# Shaping a nanobody against bacteriophage Gp15

The target is the bacteriophage Gp15 protein from Lachnospiraceae: MNANIILNRLPDRVEIGGKEYQIRSDFRTSILFEAMIRSTLNDKEKLIQMLHMYYPVIPQETGEAIKKAVWFYNCGREPQKEQCEKNHTKQEFKRHKTSYSFEQDAPYIYADFLREYKINLRRIESEELHWWEFNALFDSLSENSKIKKIMYWRTCDTAGMSRKEVQRINELRKYYKLEDELSCSAKISLAQRNQRMKDYVQKRFQEVNRRVET

The starting binder is a nanobody: QVQLVESGGGVVQTGDSLMLSCTVSGHTFSVYVAGWFRQTPRKQREFVAAIWSSDGSTIYGNSVKGRFTVSRDNAKNMVYLRMNSLKPEDTAVYFCAVALETYGIVLWPQLYDYWGQGTQVTVSS

The two are predicted to dock like this:
Amino acid sequence: MNANIILNRLPDRVEIGGKEYQIRSDFRTSILFEAMIRSTLNDKEKLIQMLHMYYPVIPQETGEAIKKAVWFYNCGREPQKEQCEKNHTKQEFKRHKTSYSFEQDAPYIYADFLREYKINLRRIESEELHWWEFNALFDSLSENSKIKKIMYWRTCDTAGMSRKEVQRINELRKYYKLEDELSCSAKISLAQRNQRMKDYVQKRFQEVNRRVET
Amino acid sequence: QVQLVESGGGVVQTGDSLMLSCTVSGHTFSVYVAGWFRQTPRKQREFVAAIWSSDGSTIYGNSVKGRFTVSRDNAKNMVYLRMNSLKPEDTAVYFCAVALETYGIVLWPQLYDYWGQGTQVTVSS
């Protein structure tokens, strides 16, 4: 269920099997979760880590706990019915440029939050910035933000630009090159890239969860 | 403050078993996770295994899964790594580490608060 971030209290608990369980809502947990799912651990070990990352007390119904953790990571959004992955092959993913990465672009994101919101991401006390708040603020960074400029340089269409402009863009692309091959087209918005990463996570762990349940 | 001492390393043959021990002293009530890492001279520290205090869950690095077992004895404040079917590739300095608080992640060395000095394991072919 999608929450109204203005009107509703942001979730720090989920209901599983008629009981309430605390879920770690600090934005850092979800940033680290993204890094963990890209690790070399196998899927079973990643699942065990996910449960320990999100639940101080792990529910006995682990299948539902996985679903609620994925729901929380997706900021309460329902699973995407549309299939951007349906029309993409592995080869097409490798041709598309990514627009940003929380790991690689961390210094720019840190500076943008400080400049635009007066939020120092390095000095936030535990539980003072909810993952859904962080995600909304990140998606809403202005066009003048460093990360938004970097995304423009990585993704802009150079057709019609002068040779000098194209040369500058190519230099910037080389300097800010991303290494993340899982991202979709370089022309997608920040919000769309976030959603595609979230859909990937949801699909991956839903498939693993079905195998564990059997 | 927590102090860690590893023991049980040595020279063994391919196919042998060995058990490493880690004595954990000090404020052991605060330990959330105990982990084992290993390092060779030209590589960064590799995750081997970890065990959570909360429920005794364990996870293993891909290279050791099925051969190694991590366990603990809370009464003795000991953490163990039983290594079976040892291979020359397992030759390394093995480190015990504990974390008082992590975001539930055991994989990365920088999230562990206290480390032992390491014990050498050498597997001859």
């Amino acid at each position: 269920m999608n929450a109204n971030i203005i009107l509703n209290r942001l979730p720090d608990r989920v209901e599983i099997g008629g009981k309430e369980y605390q879920i770690r809502s600090d934005f850092r947990t979800s940033i680290l979760f993204e890094a963990m799912i890209r690790s070399t651990l196998n899927d079973k070990e990643k699942l065990i880590q996910m449960l320990h990352m999100y639940y101080p007390v792990i529910p006995q119904e682990t299948g539902e706990a996985i679903k609620k953790a994925v729901w929380f990571y997706n900021c309460g959004r329902e699973p995407q019915k549309e299939q951007c992955e349906k029309n993409h092959t592995k080869q097409e993913f490798k041709r598309h440029k990514t627009s940003y990465s929380f790991e690689q672009d961390a210094p720019y994101i840190y500076a943008d939050f400080l400049r635009e919101y007066k939020i120092n991401l390095r000095r936030i006390e535990s539980e003072e910035l909810h993952w859904w708040e962080f995600n909304a603020l990140f998606d809403s960074l202005s066009e003048n933000s460093k990360i938004k400029k970097i995304m423009y340089w990585r993704t802009c269409d150079t057709a019609g630009m002068s040779r000098k402009e194209v040369q500058r863009i190519n230099e910037l692309r080389k300097y800010y090159k991303l290494e993340d091959e899982l991202s979709c087209s370089a022309k997608i918005s920040l919000a769309q890239r976030n959603q595609r990463m979230k859909d990937y996570v949801q699909k991956r762990f839903q498939e693993v969860n079905r195998r564990v349940e059997t | 403050q927590v102090q860690l001492v590893e023991s049980g390393g040595g020279v063994v043959q391919t196919g042998d078993s060995l058990m490493l021990s880690c004595t954990v002293s000090g404020h052991t009530f605060s330990v959330y996770v105990a982990g084992w890492f290993r390092q060779t001279p030209r590589k960064q520290r590799e995750f081997v295994a970890a065990i959570w205090s909360s429920d005794g869950s364990t996870i293993y690095g891909n290279s050791v899964k099925g051969r190694f077992t991590v366990s603990r004895d809370n009464a003795k404040n000991m953490v163990y790594l039983r290594m079976n079917s040892l291979k020359p590739e397992d030759t390394a300095v093995y480190f015990c580490a504990v974390a008082l608080e992590t975001y539930g992640i055991v994989l990365w060395p920088q999230l562990y608060d206290y480390w032992g000095q390491g014990t050498q394991v050498t597997v001859s072919s």

The site is largely helical. It offers hydrophobic side chains (target Leu32, Met36, Leu41, Ile48 and Met53) alongside polar and charged ones (Arg24, Arg28, Glu45, Gln49 and His52). The nanobody meets it mainly through two loops, CDR2 and CDR3. Residues are numbered sequentially along each chain, without an antibody numbering scheme.

All structures and binding changes here are computed predictions, not measurements. Each design is made from, and compared with, the best so far, called the parent.

## The CDR2 and CDR3 contacts

Problem: Binder Ser57, in CDR2, just grazes target Ile48 and His52. What does Ser57→Arg do?

Solution: The design is expected to be a much weaker binder. It cannot be placed reliably on the target, perhaps because a long, charged side chain has no room here.

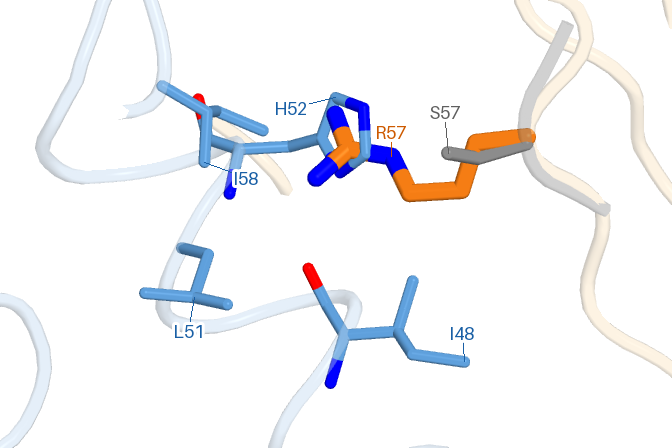
Ser57→Arg on the parent's pose near target Ile48 and His52, with the old side chain gray, the new one orange and target residues blue. Each close-up shows one of several predicted models, with close polar atoms joined by dashes; a bond that most other predictions lack is treated as absent in the text.

Problem: Binder Ile105, in CDR3, rests against target Leu32 and Met53. How does Ile105→Ser fare?

Solution: A weaker binder is expected. Serine touches target Met36 and hydrogen-bonds to Gln49, but the nanobody shifts and its Tyr103 leaves target Leu32. The new bond probably cannot repay the lost hydrophobic burial.

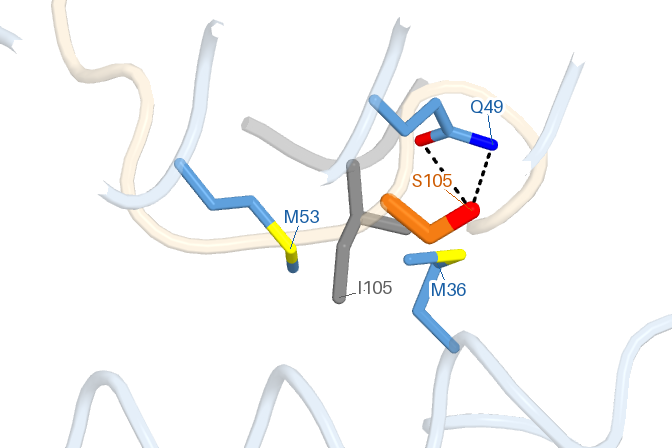
Ile105→Ser beside target Met36, Gln49 and Met53.

Problem: In CDR3, the backbone of Val106 hydrogen-bonds to target Gln49, and binder Leu107 lies against target Leu41. What follows from Val106→Tyr/Leu107→Val?

Solution: This pair is expected to make a much weaker binder, with no dependable docking. Tyrosine may crowd the loop, or valine may fall short of target Leu41.

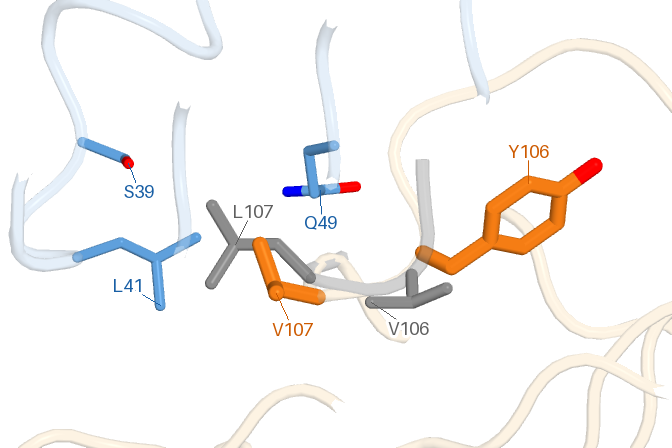
Val106→Tyr/Leu107→Val on the parent's pose, with target Ser39, Leu41 and Gln49.

Problem: In CDR2, Trp52 covers target Ile48, Gln49 and His52, while binder Ile59 meets target Glu45, Ile48 and Gln49. What about Trp52→Leu/Ile59→Asn?

Solution: The prediction is a much weaker binder without a settled position. Losing an aromatic face and making a hydrophobic contact polar could each loosen the hold on this helix.

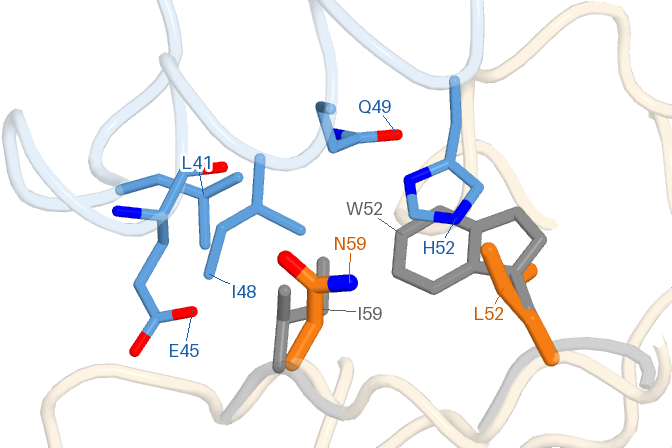
Trp52→Leu/Ile59→Asn on the parent's pose, facing target Glu45, Ile48, Gln49 and His52.

Problem: Binder Ile59 sits on that same helix, and Tyr103 in CDR3 leans on target Arg28 and Leu32. How does Ile59→Pro/Tyr103→Arg compare?

Solution: It is expected to be a much weaker binder, and no trustworthy complex emerges. Proline may distort the binder's backbone, and arginine may be repelled by target Arg28.

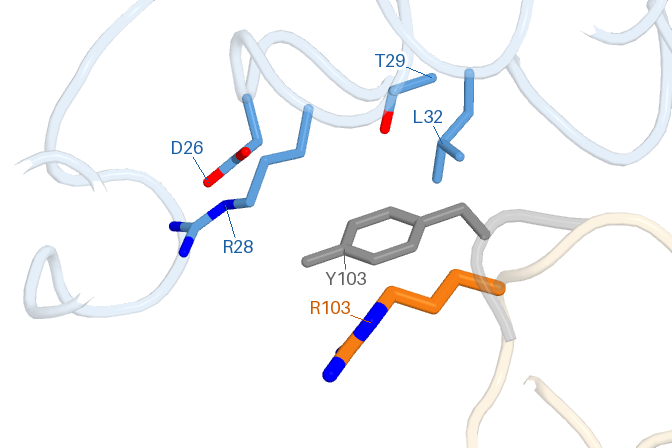
Tyr103→Arg on the parent's pose, near target Asp26, Arg28, Thr29 and Leu32.

Problem: Binder Trp52 contacts target Ile48, Gln49 and His52, and binder Leu107 contacts target Leu41. What does Trp52→Leu/Leu107→Ser bring?

Solution: A much weaker binder is expected, its placement uncertain. Both loops give up hydrophobic surface, a plausible cause, though the mutations cannot be judged separately.

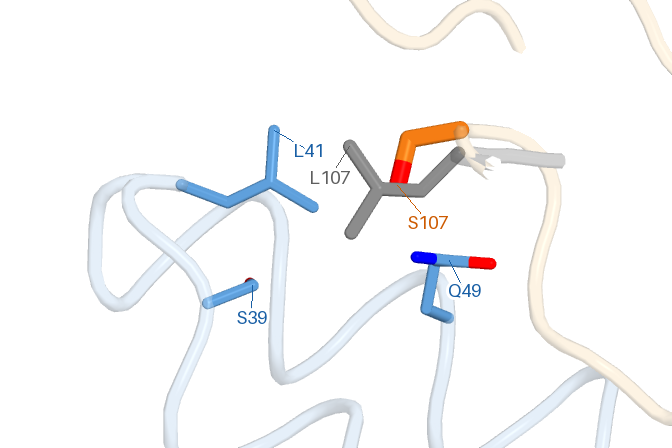
Leu107→Ser on the parent's pose, near target Ser39, Leu41 and Gln49.

Problem: In CDR2, Asp55 hydrogen-bonds to target His52, while binder Ile59 touches target Glu45, Ile48 and Gln49. What happens with Asp55→Leu/Ile59→His?

Solution: The design is expected to be a much weaker binder and finds no convincing fit. Leucine cannot supply that hydrogen bond, and histidine may suit the helix surface poorly.

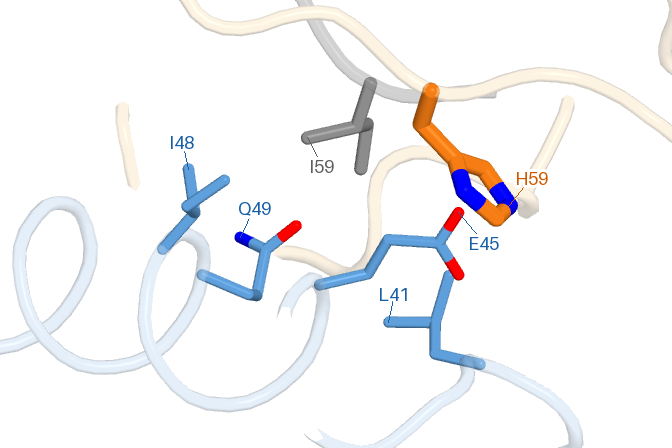
Ile59→His among target Leu41, Glu45, Ile48 and Gln49.

Problem: Binder Trp52 lies over target Ile48, Gln49 and His52, whereas Gln110 in CDR3 has no lasting partner. Where does Trp52→Phe/Gln110→Glu lead?

Solution: This design is expected to be a stronger binder and becomes the parent. Binder Phe52 keeps the contact with target His52, and binder Glu110 gains a backbone hydrogen bond with target Lys198. A smaller aromatic ring apparently suffices, but either mutation could account for the gain.

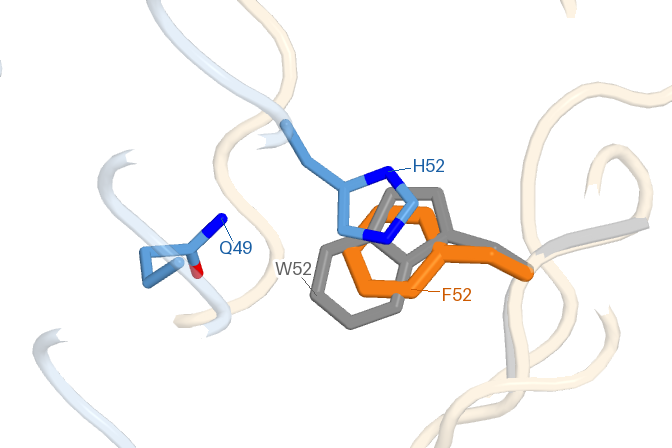
Trp52→Phe next to target Gln49 and His52.

## CDR1 and its neighboring loops

Problem: Binder Tyr32, in CDR1, only brushes target Arg24 and His52. What is the effect of Tyr32→Gln?

Solution: Predicted binding is about the same, so the parent stays. Glutamine finds no stable contact, and there was probably little to lose.

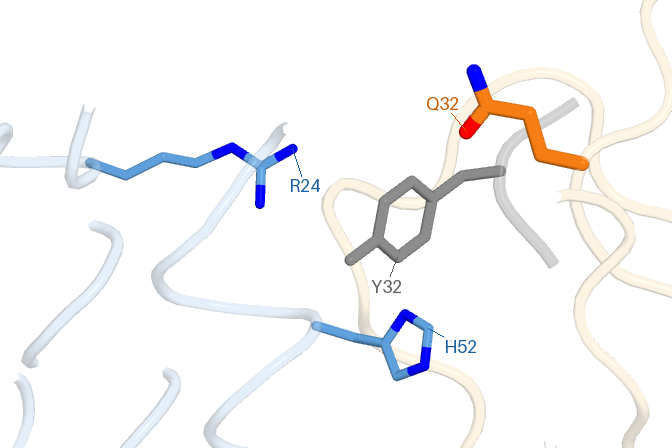
Tyr32→Gln near target Arg24 and His52.

Problem: Binder Tyr103 now hydrogen-bonds to target Arg28 and presses against Arg28, Thr29 and Leu32. How does Tyr103→Asp fare?

Solution: A stronger binder is expected, and the mutation is carried forward. Aspartate only skims target Leu32, but binder Tyr32, Phe52 and Thr102 gain contacts with target His52, Ile48 and Arg24, respectively. Binder Ile59 loses one with target Leu41. A small acidic residue may suit the nearby target arginines while letting other binder residues settle closer.

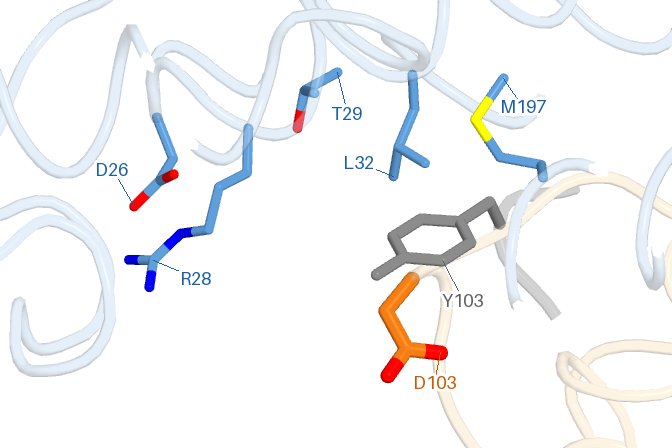
Tyr103→Asp with target Asp26, Arg28, Thr29 and Leu32.

Problem: Binder Tyr32 now touches target His52 and hydrogen-bonds to its backbone, while binder Ile59 still meets target Glu45, Ile48 and Gln49. What does Tyr32→His/Ile59→Asn do?

Solution: It is expected to give a much weaker binder. Neither new residue holds a contact, and the shifted nanobody loses its Phe52 contact with target Ile48, its Asp55 bond to target His52 and its Thr102 contact with target Arg24. Removing Ile59 is a likely cause, although no design tests it alone.

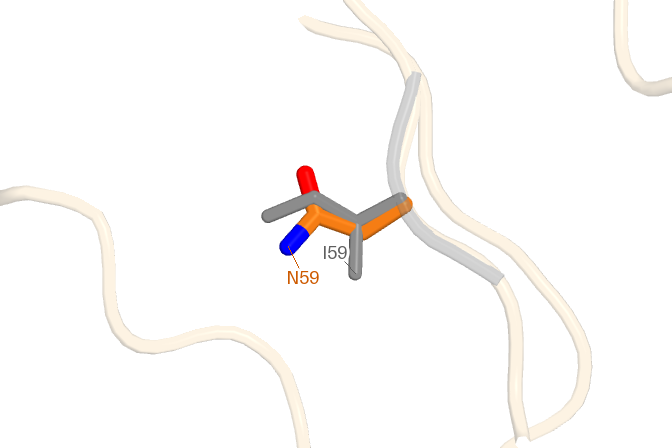
Ile59→Asn, with the parent laid onto the new pose and no target residue close enough to draw.

Problem: Binder Ala34, in CDR1, makes no consistent contact with the target. What comes of Ala34→Ser?

Solution: Expected binding is essentially unchanged, and the parent is kept. The pose moves, but serine also stays out of contact, which may be why it matters little.

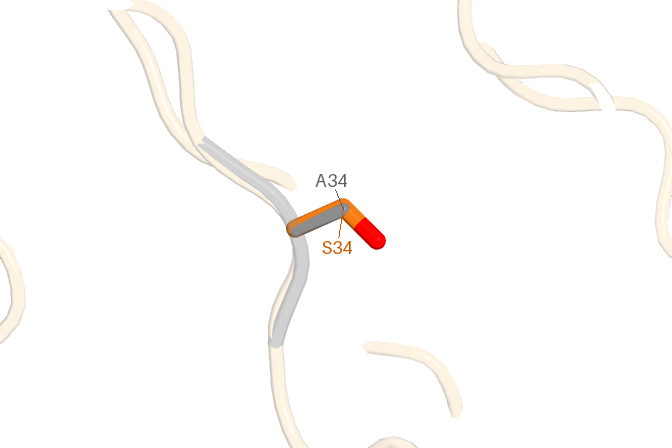
Ala34→Ser, with no target residue within drawing distance.

Problem: Binder Phe52 rests on target Ile48 and His52, and binder Ser57 now hydrogen-bonds to that histidine. What about Phe52→Leu/Ser57→Ala?

Solution: A much weaker binder is predicted, with no reliable arrangement on the target. The pair removes both a ring and a hydroxyl beside target His52. Every design with leucine at binder position 52 fares badly, suggesting that the ring matters, though each carries a second mutation.

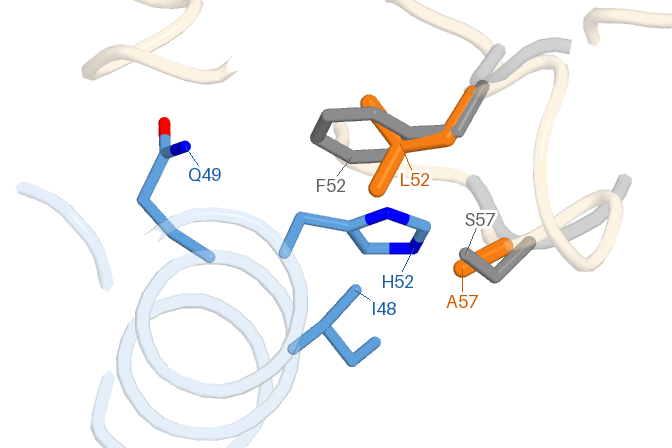
Phe52→Leu/Ser57→Ala on the parent's pose, with target Ile48, Gln49 and His52.

## Along CDR3

Problem: Binder Tyr32 holds target His52 by packing and a hydrogen bond, while Trp108 in CDR3 lies against target Leu32, Ala35 and Leu190. How does Tyr32→Lys/Trp108→Arg compare?

Solution: It is expected to be a stronger binder and becomes the parent. Binder Lys32 has no regular partner, but Arg108 forms a salt bridge with target Glu103. In the shifted pose, binder Glu101 makes a salt bridge with target Arg24, binder Thr102 trades packing for a hydrogen bond to that arginine, and binder Ser57 meets target Ile48. Binder Asn62 loses its bond to the backbone of target Thr40, and binder Ile105 leaves target Gln49. The new charge pairs plausibly outweigh these losses.

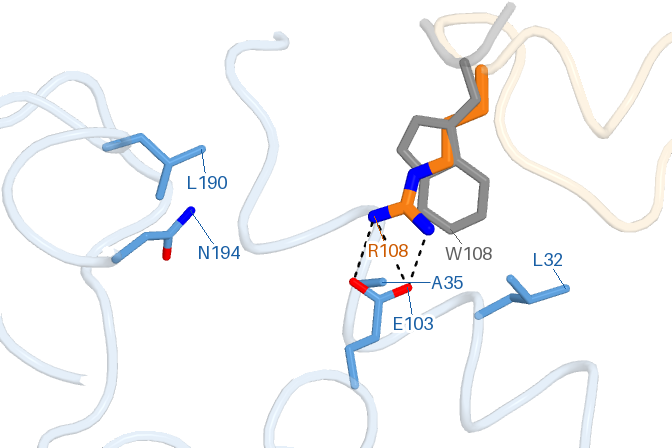
Trp108→Arg with target Leu32, Ala35, Glu103 and Leu190.

Problem: Binder Arg108 pairs with target Glu103. What does Arg108→Met do?

Solution: The design is expected to be a much weaker binder. Methionine finds no lasting contact and the pose shifts, although binder Ile105 gains target Met53. This single mutation suggests that the salt bridge helps anchor the parent's pose.

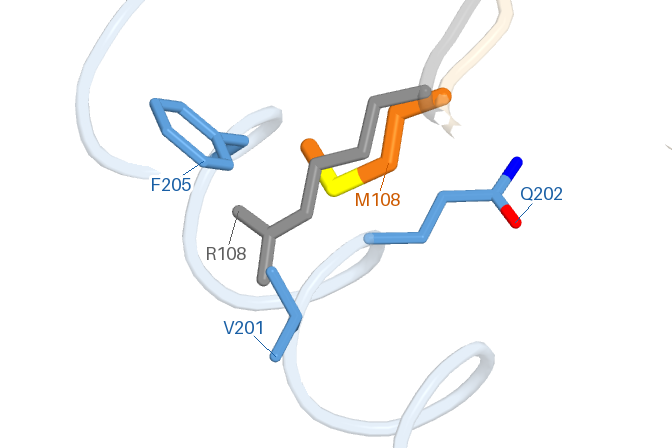
Arg108→Met in the new pose, near target Val201, Gln202 and Phe205.

Problem: The backbone of binder Gly104 hydrogen-bonds to target Gln49, and binder Ile105 nestles against target Leu32, Ala35 and Met36. What follows from Gly104→Ile/Ile105→Trp?

Solution: A weaker binder is expected. Binder Ile104 keeps the bond and touches target Arg24, Leu32 and Met53, while binder Trp105 spreads over target Met36, Ser39, Leu41, Gln49 and Met53. The nanobody shifts, adding contacts with target Leu41 and Glu45, but its Phe52 and Ser57 leave target Ile48 and its Glu101 salt bridge breaks. The added bulk seems to displace more valuable interactions than it makes.

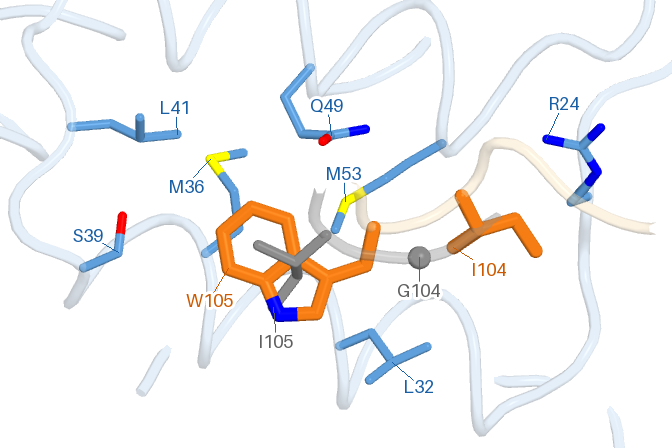
Gly104→Ile/Ile105→Trp among target Arg24, Leu32, Met36, Leu41, Gln49 and Met53.

Problem: Binder Asp103 now lies against target Arg24, and binder Arg108 bridges to target Glu103. How does Asp103→Trp/Arg108→Glu fare?

Solution: This pair is expected to make a weaker binder. The tryptophan touches target Arg24, Leu32 and Phe205, and the glutamate touches target Lys198. The pose moves, and the salt bridges to target Glu103 and Arg24 are both gone, which probably explains the decline.

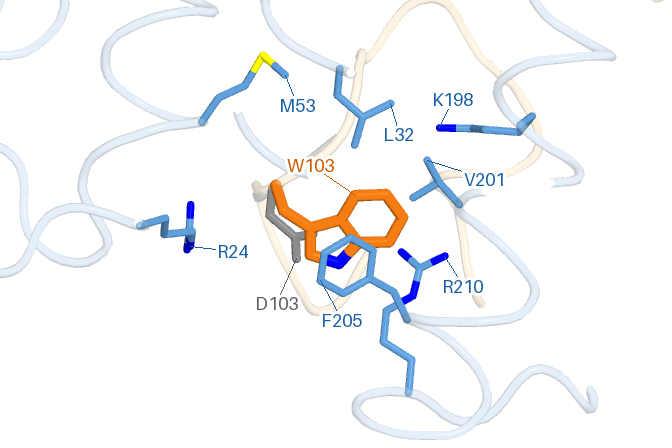
Asp103→Trp near target Arg24, Leu32 and Phe205.

## What this target wants

The best design carries Tyr32→Lys/Trp52→Phe/Tyr103→Asp/Trp108→Arg/Gln110→Glu. It is expected to be a much stronger binder than the starting nanobody, and its interface is predicted with confidence.

Its sequence is: QVQLVESGGGVVQTGDSLMLSCTVSGHTFSVKVAGWFRQTPRKQREFVAAIFSSDGSTIYGNSVKGRFTVSRDNAKNMVYLRMNSLKPEDTAVYFCAVALETDGIVLRPELYDYWGQGTQVTVSS

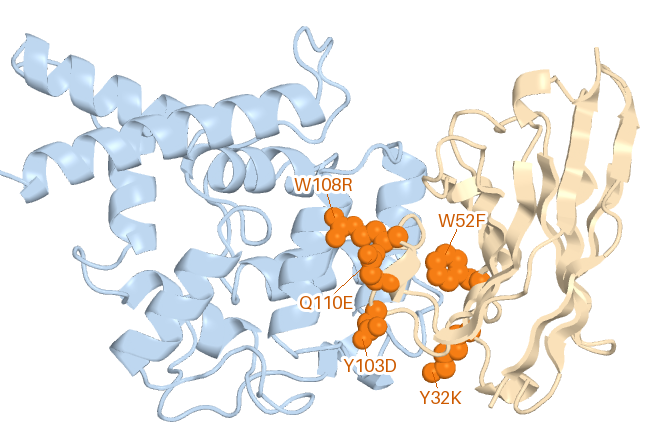
The whole final complex, with the target pale blue, the binder pale orange and the side chains that differ from the start as orange spheres.

In CDR2, the predictions favor a close fit to target Ile48, Gln49 and His52. That means an aromatic ring at binder position 52, small hydrogen-bonding side chains at 55 and 57, and hydrophobic isoleucine at 59, though most of this evidence comes from paired mutations. Nearby, framework Lys65 pairs with target Glu45.

In CDR3, they favor medium-sized hydrophobic residues at 105 and 107, facing target Leu32, Met36 and Leu41, while the binder backbone at 104 and 106 bonds to target Gln49. Complementary charges flank this patch: binder Glu101 and Asp103 beside target Arg24, and binder Arg108 opposite target Glu103.

The predictions argue against arginine at binder position 57, added bulk at 104 and 105 together, polar replacements for the hydrophobic contacts, and removing the positive charge at 108 once it is paired. They can favor a mutation that loses contacts of its own, so each is best judged by what happens across the whole interface.